The nanobody covered a patch of a SnoaL-like polyketide cyclase from Erysiphaceae formed by an N-terminal loop and helix, a second loop, and a distant loop leading into a strand. All structures and binding effects here were computed, and none was measured.

Target sequence: MVKNFYSPSSHKTTFLAYIEALNTHKPQTSTLDLSNYMHSELTVNNETYTLSEYETSLLKLMNAASDFHISVQKLVVEGPTVATRFLVTCTPEKQYMGYPPNGKRIEYAEHVFYRFNGTKCCEISALIDIRAVKRQLGDK

Starting nanobody: QLQLVESGGGLVQAGGSLRLSCTASGSAYQFGWFRQGPGKEREFVAVIYSNNGNTYYVDSVKGRFTISRDNAKNTLYLQMNSLKSEDTAVYYCAAVLETDDGYEYWGKGTRVTVSS

Predicted complex (target, then binder):
């Protein structure tokens, strides 16, 4: 039996392509198409969403700040799982995660586990540093 | 069962160009190029998504390499421009047959050597 000690994972490729799609998405567009990266139905923090619901939620956040950017700081891939630490930077122009804009550029981390089935993601488990968001947007 | 055959590899000077081809025996959900340099693990290079033609590239080749497909010929291409010595590798065509699959179908590879 011959074992492949290196097998490129479609999961890592899809994850990175997904991040690129988010970072190059043009601001103020009315749609976001993630169908190449995500299943038509996915679980986000143990709740089931359609891909359309996920796209809408994410687009609303991204359109609140035209300079929205995700920097991948740490990435671990094991089997069908991609685990990552993001740094998100943006200058909100609209209400952002429940906080009104204050003109400041903000920066906050996310730790996210993506589970893949085939080349597409079916499950997302995310923790967001909401205290950093509150500190930066809730501070006058 | 899906057969993938790469061609177009060879020796080329740094700064030069080369076009790789991969002929597929049938349809697939997704096609990609991977490469394996001497003493290194196989790494992703580029993907083209069949449903909308969108592409994605590893950072080290962005702006230099272009993946494309001719559906009438079942042929995948990799245009490689501004080649560097670090691009020296065996290049593999790979395919995902169904939307729920990984890259399970692979060609035997074609060797690219970039000389200084």
């Amino acid at each position: 039996m011959v074992k492949n000690f290196y097998s490129p994972s479609s999961h890592k490729t899809t994850f990175l392509a997904y991040i690129e799609a988010l970072n190059t998405h043009k601001p103020q567009t009315s749609t976001l198409d993630l169908s190449n990266y995500m299943h038509s139905e996915l679980t986000v923090n143990n709740e089931t969403y359609t891909l359309s619901e996920y796209e809408t939620s994410l687009l609303k956040l991204m359109n609140a700040a035209s300079d929205f950017h995700i920097s991948v700081q740490k990435l671990v891939v094991e089997g069908p799982t991609v685990a990552t630490r993001f740094l998100v930077t943006c200058t909100p122009e609209k209400q952002y995660m429940g906080y009104p804009p204050n003109g400041k550029r903000i920066e906050y981390a996310e730790h996210v586990f993506y589970r893949f089935n085939g080349t597409k993601c079916c499950e997302i488990s995310a923790l967001i540093d909401i205290r950093a968001v509150k500190r930066q947007l809730g501070d006058k | 069962q899906l057969q993938l055959v790469e061609s177009g590899g060879g020796l080329v000077q740094a700064g030069g160009s080369l076009r790789l081809s991969c002929t597929a025996s049938g349809s697939a959900y997704q096609f990609g190029w991977f490469r394996q340099g001497p003493g290194k693990e196989r790494e992703f290079v580029a993907v083209i998504y069949s449903n909308n033609g969108n592409t994605y590239y590893v950072d080290s080749v962005k702006g230099r390499f272009t993946i494309s497909r001719d559906n009438a010929k079942n042929t995948l291409y990799l245009q490689m421009n501004s080649l560097k010595s670090e691009d020296t590798a065996v290049y593999y065509c790979a395919a995902v047959l169904e939307t729920d699959d990984g890259y399970e179908y692979w060609g035997k590879g074609t060797r690219v050597t970039v000389s200084s």

Numbered sequentially along each chain, the patch included target Pro8, the helix from Ser10 to Glu20, Asn36 and Tyr37, and Gly118 to Lys120. Every mutation was made in the binder and compared with the working design, the best so far, initially the starting nanobody.

## Design 1: Asp101

Variant p.Asp101Leu was predicted to be strongly affinity-lowering. Asp101 had shared a main-chain hydrogen bond with target Thr119, whereas the variant could not be placed reliably. Leucine has the same backbone groups, so its hydrophobic side chain was probably at fault.

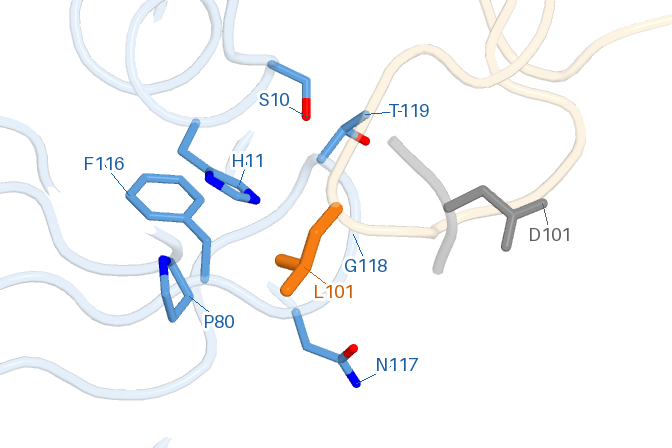
Mutation p.Asp101Leu is overlaid on the earlier pose, with the old side chain gray, the new orange, and target residues including Gly118 and Thr119 blue. These views use one predicted model apiece and draw its polar contacts as dashes; the text counts only contacts that most of the models share.

## Design 2: Asp100

Mutation p.Asp100Ile pushed predicted binding sharply downward. The backbone of Asp100 had bonded to that of target Gly118, but isoleucine left the binding mode uncertain. A β-branched residue may disfavor the loop shape behind that bond.

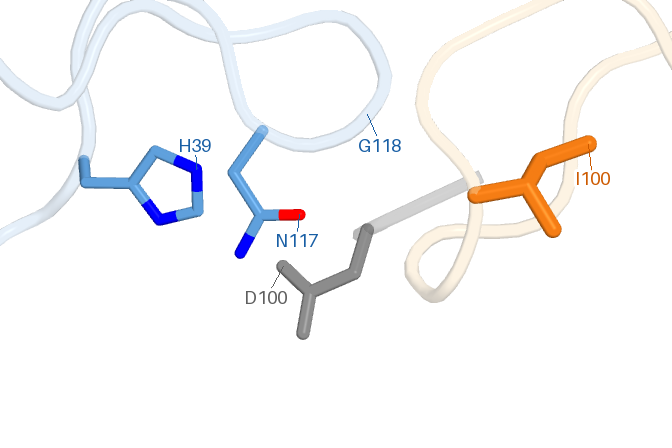
Mutation p.Asp100Ile is overlaid on the earlier pose near target Asn117 and Gly118.

## Design 3: Tyr49

Mutation p.Tyr49Pro was expected to weaken binding greatly. The tyrosine had rested against target Asn36 and Tyr37, and no dependable complex emerged without it. Proline removes both the aromatic ring and a backbone hydrogen-bond donor, and either loss could have mattered.

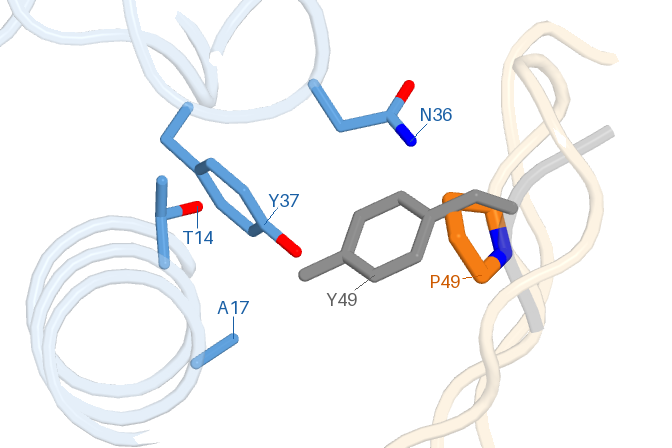
Mutation p.Tyr49Pro is overlaid on the earlier pose beside target Asn36 and Tyr37.

## Design 4: Tyr49

The modelled interaction of p.Tyr49Leu lost much strength against the working design. Its contacts could not be assigned. Leucine is hydrophobic but not flat, suggesting that hydrophobicity alone was insufficient against target Asn36 and Tyr37.

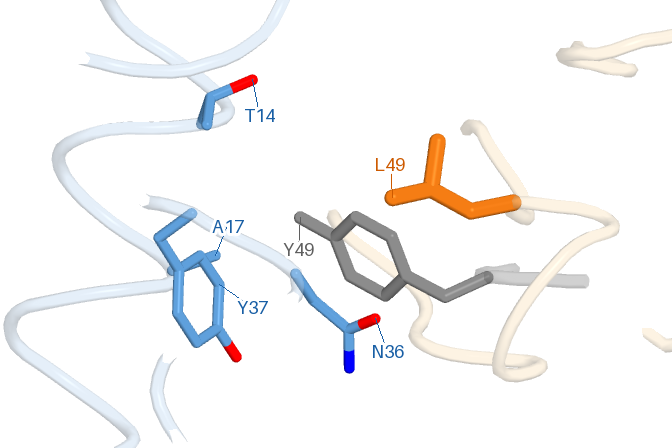
Mutation p.Tyr49Leu appears with target Thr14, Ala17, Asn36 and Tyr37.

## Design 5: Tyr49

Following p.Tyr49His, the computed complex was far less stable. Its geometry was also uncertain. Histidine kept an aromatic ring, but one perhaps too small or polar to replace tyrosine against the target loop.

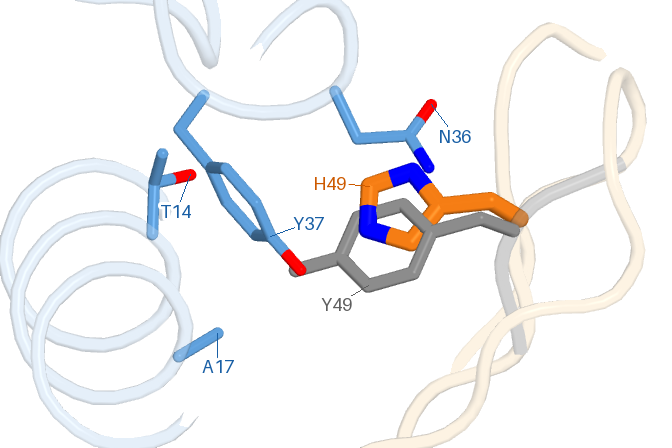
Mutation p.Tyr49His is superimposed on the earlier pose near target Asn36 and Tyr37.

## Design 6: Tyr49

The predicted grip of p.Tyr49Glu was far looser than before. No trustworthy arrangement replaced the ring's contacts with target Asn36 and Tyr37. Burying a carboxylate there would probably be costly.

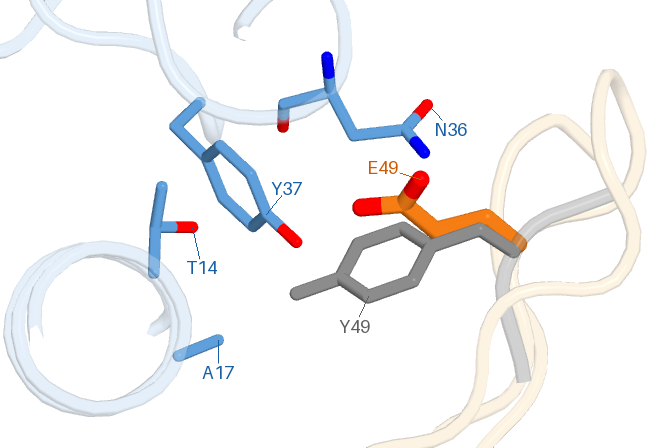
Mutation p.Tyr49Glu is laid over the earlier pose beside target Asn36 and Tyr37.

## Design 7: Thr99

Variant p.Thr99Gly was predicted to be affinity-preserving. Threonine had grazed target Thr119 and Lys120, and glycine grazed Gly118 and Thr119. Binder Tyr29 traded its hydrogen bond to target Lys120 for one to the Asn36 backbone and leaned on Thr119. Binder Tyr49 reached target Ala17, while Asp101 lost its bond to target Thr119. These changes apparently balanced, and the mutation was not kept.

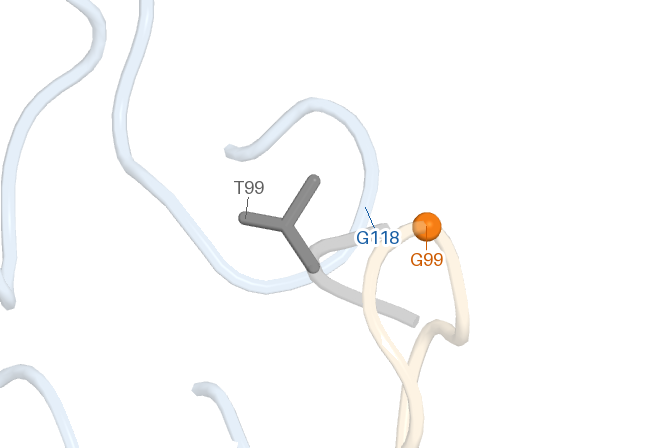
Mutation p.Thr99Gly appears near target Gly118, with the old binder overlaid on the new pose.

## Design 8: Asn51

Mutation p.Asn51Ser drove computed binding steeply downward. Asn51 had hydrogen-bonded to target Asn36, and the variant had no well-defined placement. Serine, though polar, may have been too short to make that bond.

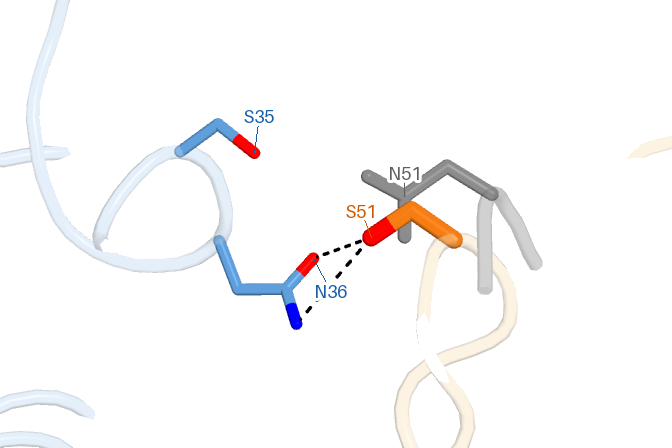
Mutation p.Asn51Ser appears beside target Ser35 and Asn36.

## Design 9: Val96

Mutation p.Val96His was expected to weaken binding. Valine had sat against target Thr119, whereas the histidine variant's contacts were uncertain. The site plausibly suited a compact, nonpolar side chain better.

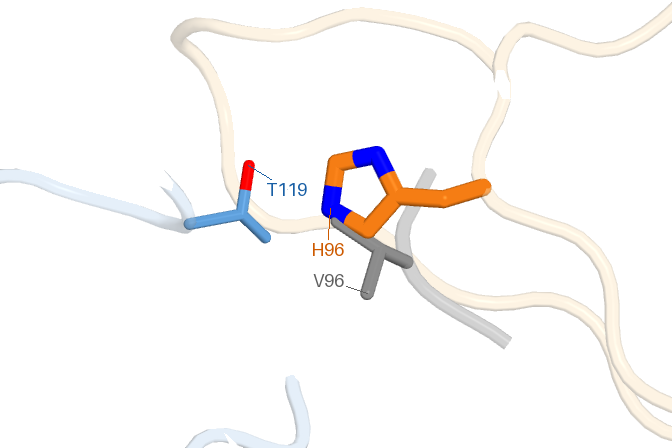
Mutation p.Val96His appears beside target Thr119.

## Design 10: Gln30

The modelled interaction of p.Gln30Tyr was much weaker than that of the working design. Gln30 had only brushed target Thr119, and the variant could not be positioned with confidence. So slight a contact did not explain the loss.

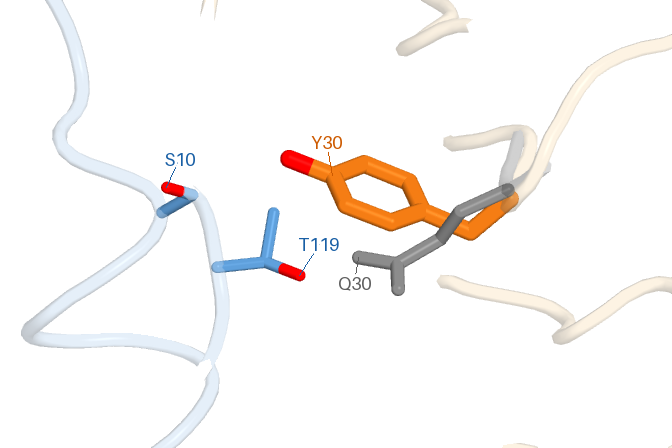
Mutation p.Gln30Tyr is overlaid on the earlier pose near target Ser10 and Thr119.

## Design 11: Asp101

Following p.Asp101His, the computed complex was about equally stable. Histidine preserved the main-chain bond to target Thr119, and binder Thr99 settled against target Lys120. Given the leucine result, polarity seemed to matter more here than negative charge. The working design retained aspartate.

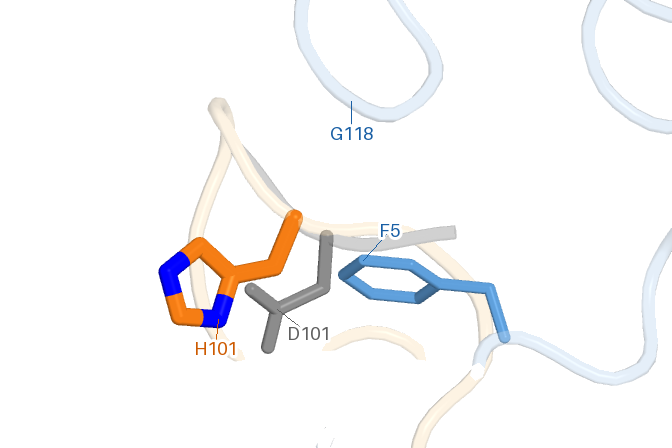
Mutation p.Asp101His appears with target Phe5 and Gly118.

## Design 12: Gln30

The predicted grip of p.Gln30Thr was much looser than before. Like tyrosine, threonine gave no reliable complex. Glutamine's long, flexible amide side chain may have mattered, although its faint contact with target Thr119 did not show why.

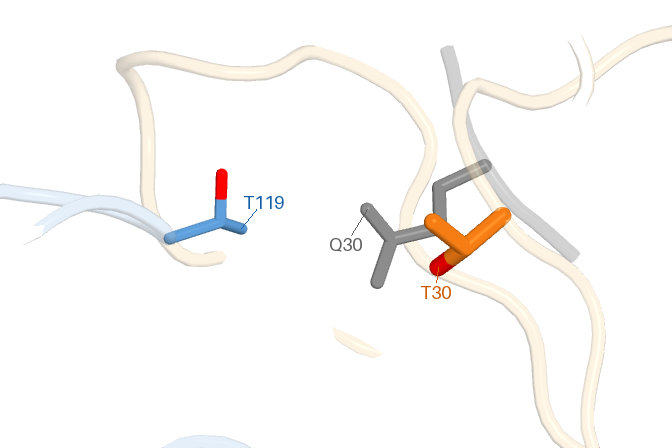
Mutation p.Gln30Thr appears near target Thr119.

## Design 13: Tyr56

Variant p.Tyr56Met was predicted to lower affinity severely. Tyrosine had lain across target Leu16, Ala17 and Glu20, while methionine left the binder's position unresolved. A flexible chain probably covered this helix face less well than a rigid ring.

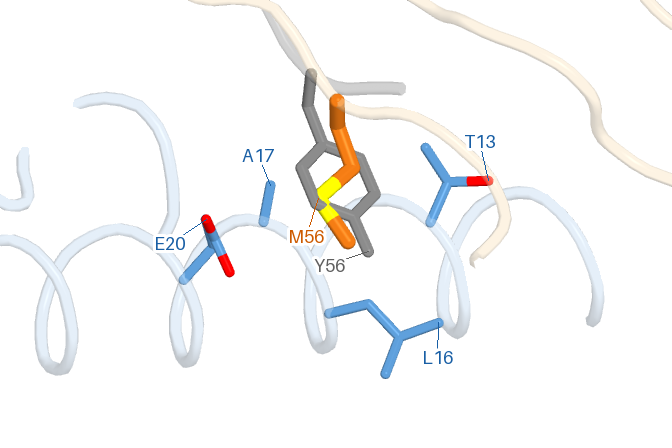
Mutation p.Tyr56Met appears with target Leu16, Ala17 and Glu20.

## Design 14: Tyr29

Mutation p.Tyr29Ala pushed predicted binding upward and entered the working design. Tyrosine had lain against target Lys120 and hydrogen-bonded to it, whereas alanine merely skimmed Thr119.

The binder shifted. Its Gln30 and Tyr49 gained hydrogen bonds to target Thr14, Tyr49 met target Ala17, and Asp101 lost its main-chain bond to target Thr119. Removing the bulky ring apparently allowed a better fit on the helix, worth more than the contacts surrendered.

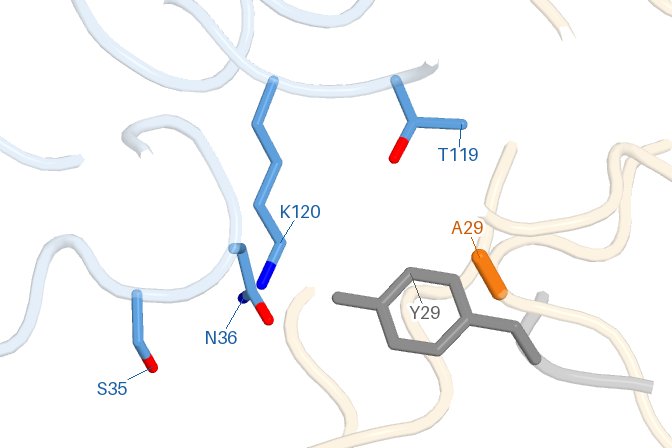
Mutation p.Tyr29Ala appears with target Asn36, Thr119 and Lys120.

## Design 15: Tyr49

The modelled interaction of p.Tyr49Phe gained strength over the working design, and the mutation was carried forward with Ala29. The residue lost its hydrogen bond and packing with target Thr14 but stayed against Ala17, Asn36 and Tyr37. Binder Val47 and Tyr103 gained contacts with target Thr13 and Ser9, respectively. Together with the earlier substitutions, this suggested that the six-membered aromatic ring mattered and the hydroxyl was dispensable.

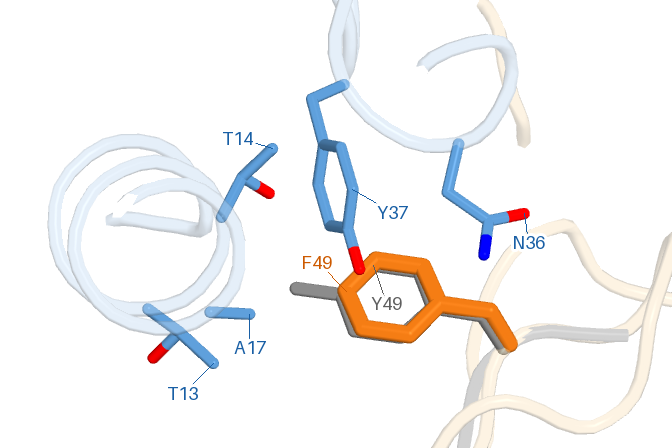
Mutation p.Tyr49Phe appears among target Thr14, Ala17, Asn36 and Tyr37.

## Design 16: Glu98

Following p.Glu98Leu, the computed complex was less stable. Leucine kept the backbone hydrogen bonding to target Thr119 but replaced a salt bridge to Lys120 with simple packing. The lost charge pairing was the likely cost.

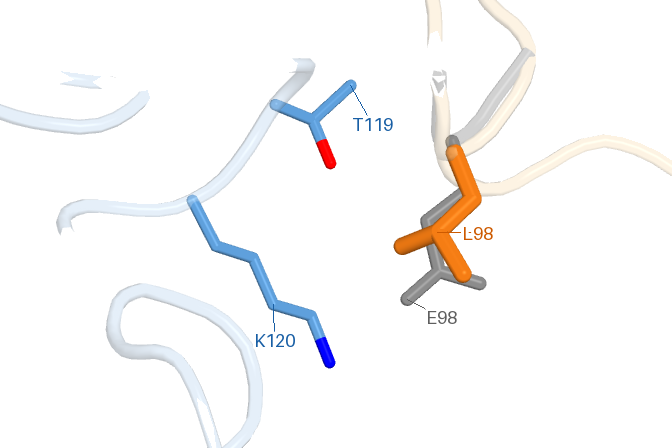
Mutation p.Glu98Leu appears beside target Thr119 and Lys120.

## Design 17: Tyr103

The predicted grip of p.Tyr103Thr was far looser than before. Tyr103 had covered target Pro8, Ser9 and Ser10 while its backbone bonded to Ser7 and Pro8. The variant had no credible placement, perhaps because threonine was too small to span that stretch.

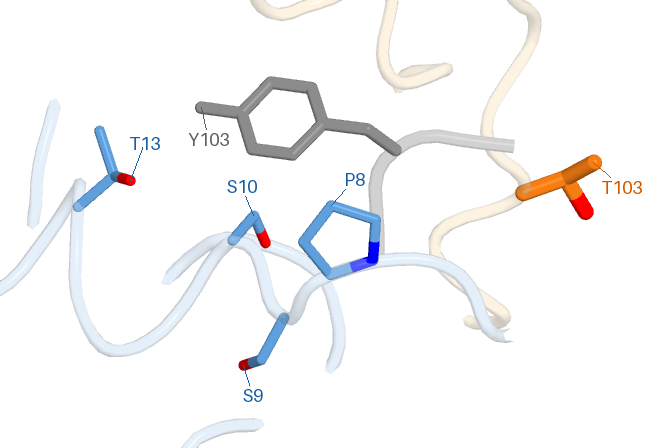
Mutation p.Tyr103Thr is overlaid on the earlier pose near target Pro8, Ser9 and Ser10.

## Design 18: Tyr56

Variant p.Tyr56Val was predicted to be affinity-lowering. Valine still met target Leu16 and Ala17 but no longer reached Glu20, and new packing between binder Glu98 and target Lys120 did not compensate. As with methionine, the broad ring seemed hard to replace.

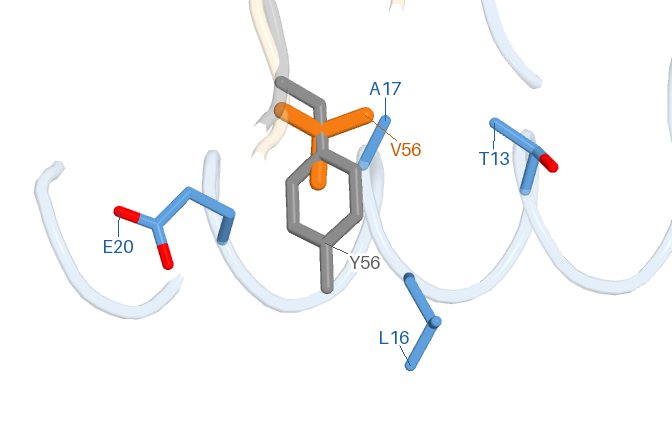
Mutation p.Tyr56Val appears beside target Leu16, Ala17 and Glu20.

## The final design and the target's preferences

The best design was p.Tyr29Ala/p.Tyr49Phe, predicted to bind far better than the start, with a confidently modelled interface.

Final nanobody: QLQLVESGGGLVQAGGSLRLSCTASGSAAQFGWFRQGPGKEREFVAVIFSNNGNTYYVDSVKGRFTISRDNAKNTLYLQMNSLKSEDTAVYYCAAVLETDDGYEYWGKGTRVTVSS

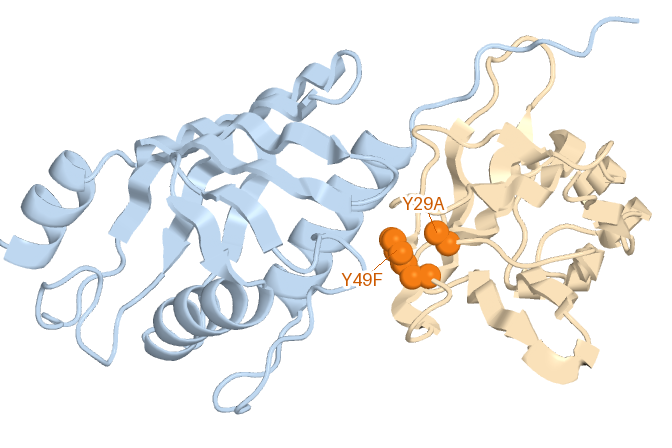
The whole final complex shows the target in pale blue and the binder in pale orange, with the p.Tyr29Ala/p.Tyr49Phe side chains as orange spheres.

The predictions favored aromatic rings at three binder positions: Phe49 against target Ala17, Asn36 and Tyr37, Tyr56 along the helix, and Tyr103 over target Pro8 to Ser10. They preferred a small residue at binder position 29 and compact valine at 96.

Among polar groups, they favored the amides of binder Gln30, bonded to target Thr14, and Asn51, bonded to target Ser35 and Asn36, along with the negative charge of Glu98 opposite target Lys120. Binder position 99 tolerated glycine and 101 tolerated histidine, although both were tested only before the pose shifted.

The changes to avoid, by these predictions, were removing the six-membered rings at 49, 56 or 103, replacing either amide, putting bulk at 29 or 96, and exchanging the acidic residues at 98, 100 or 101 for aliphatic ones.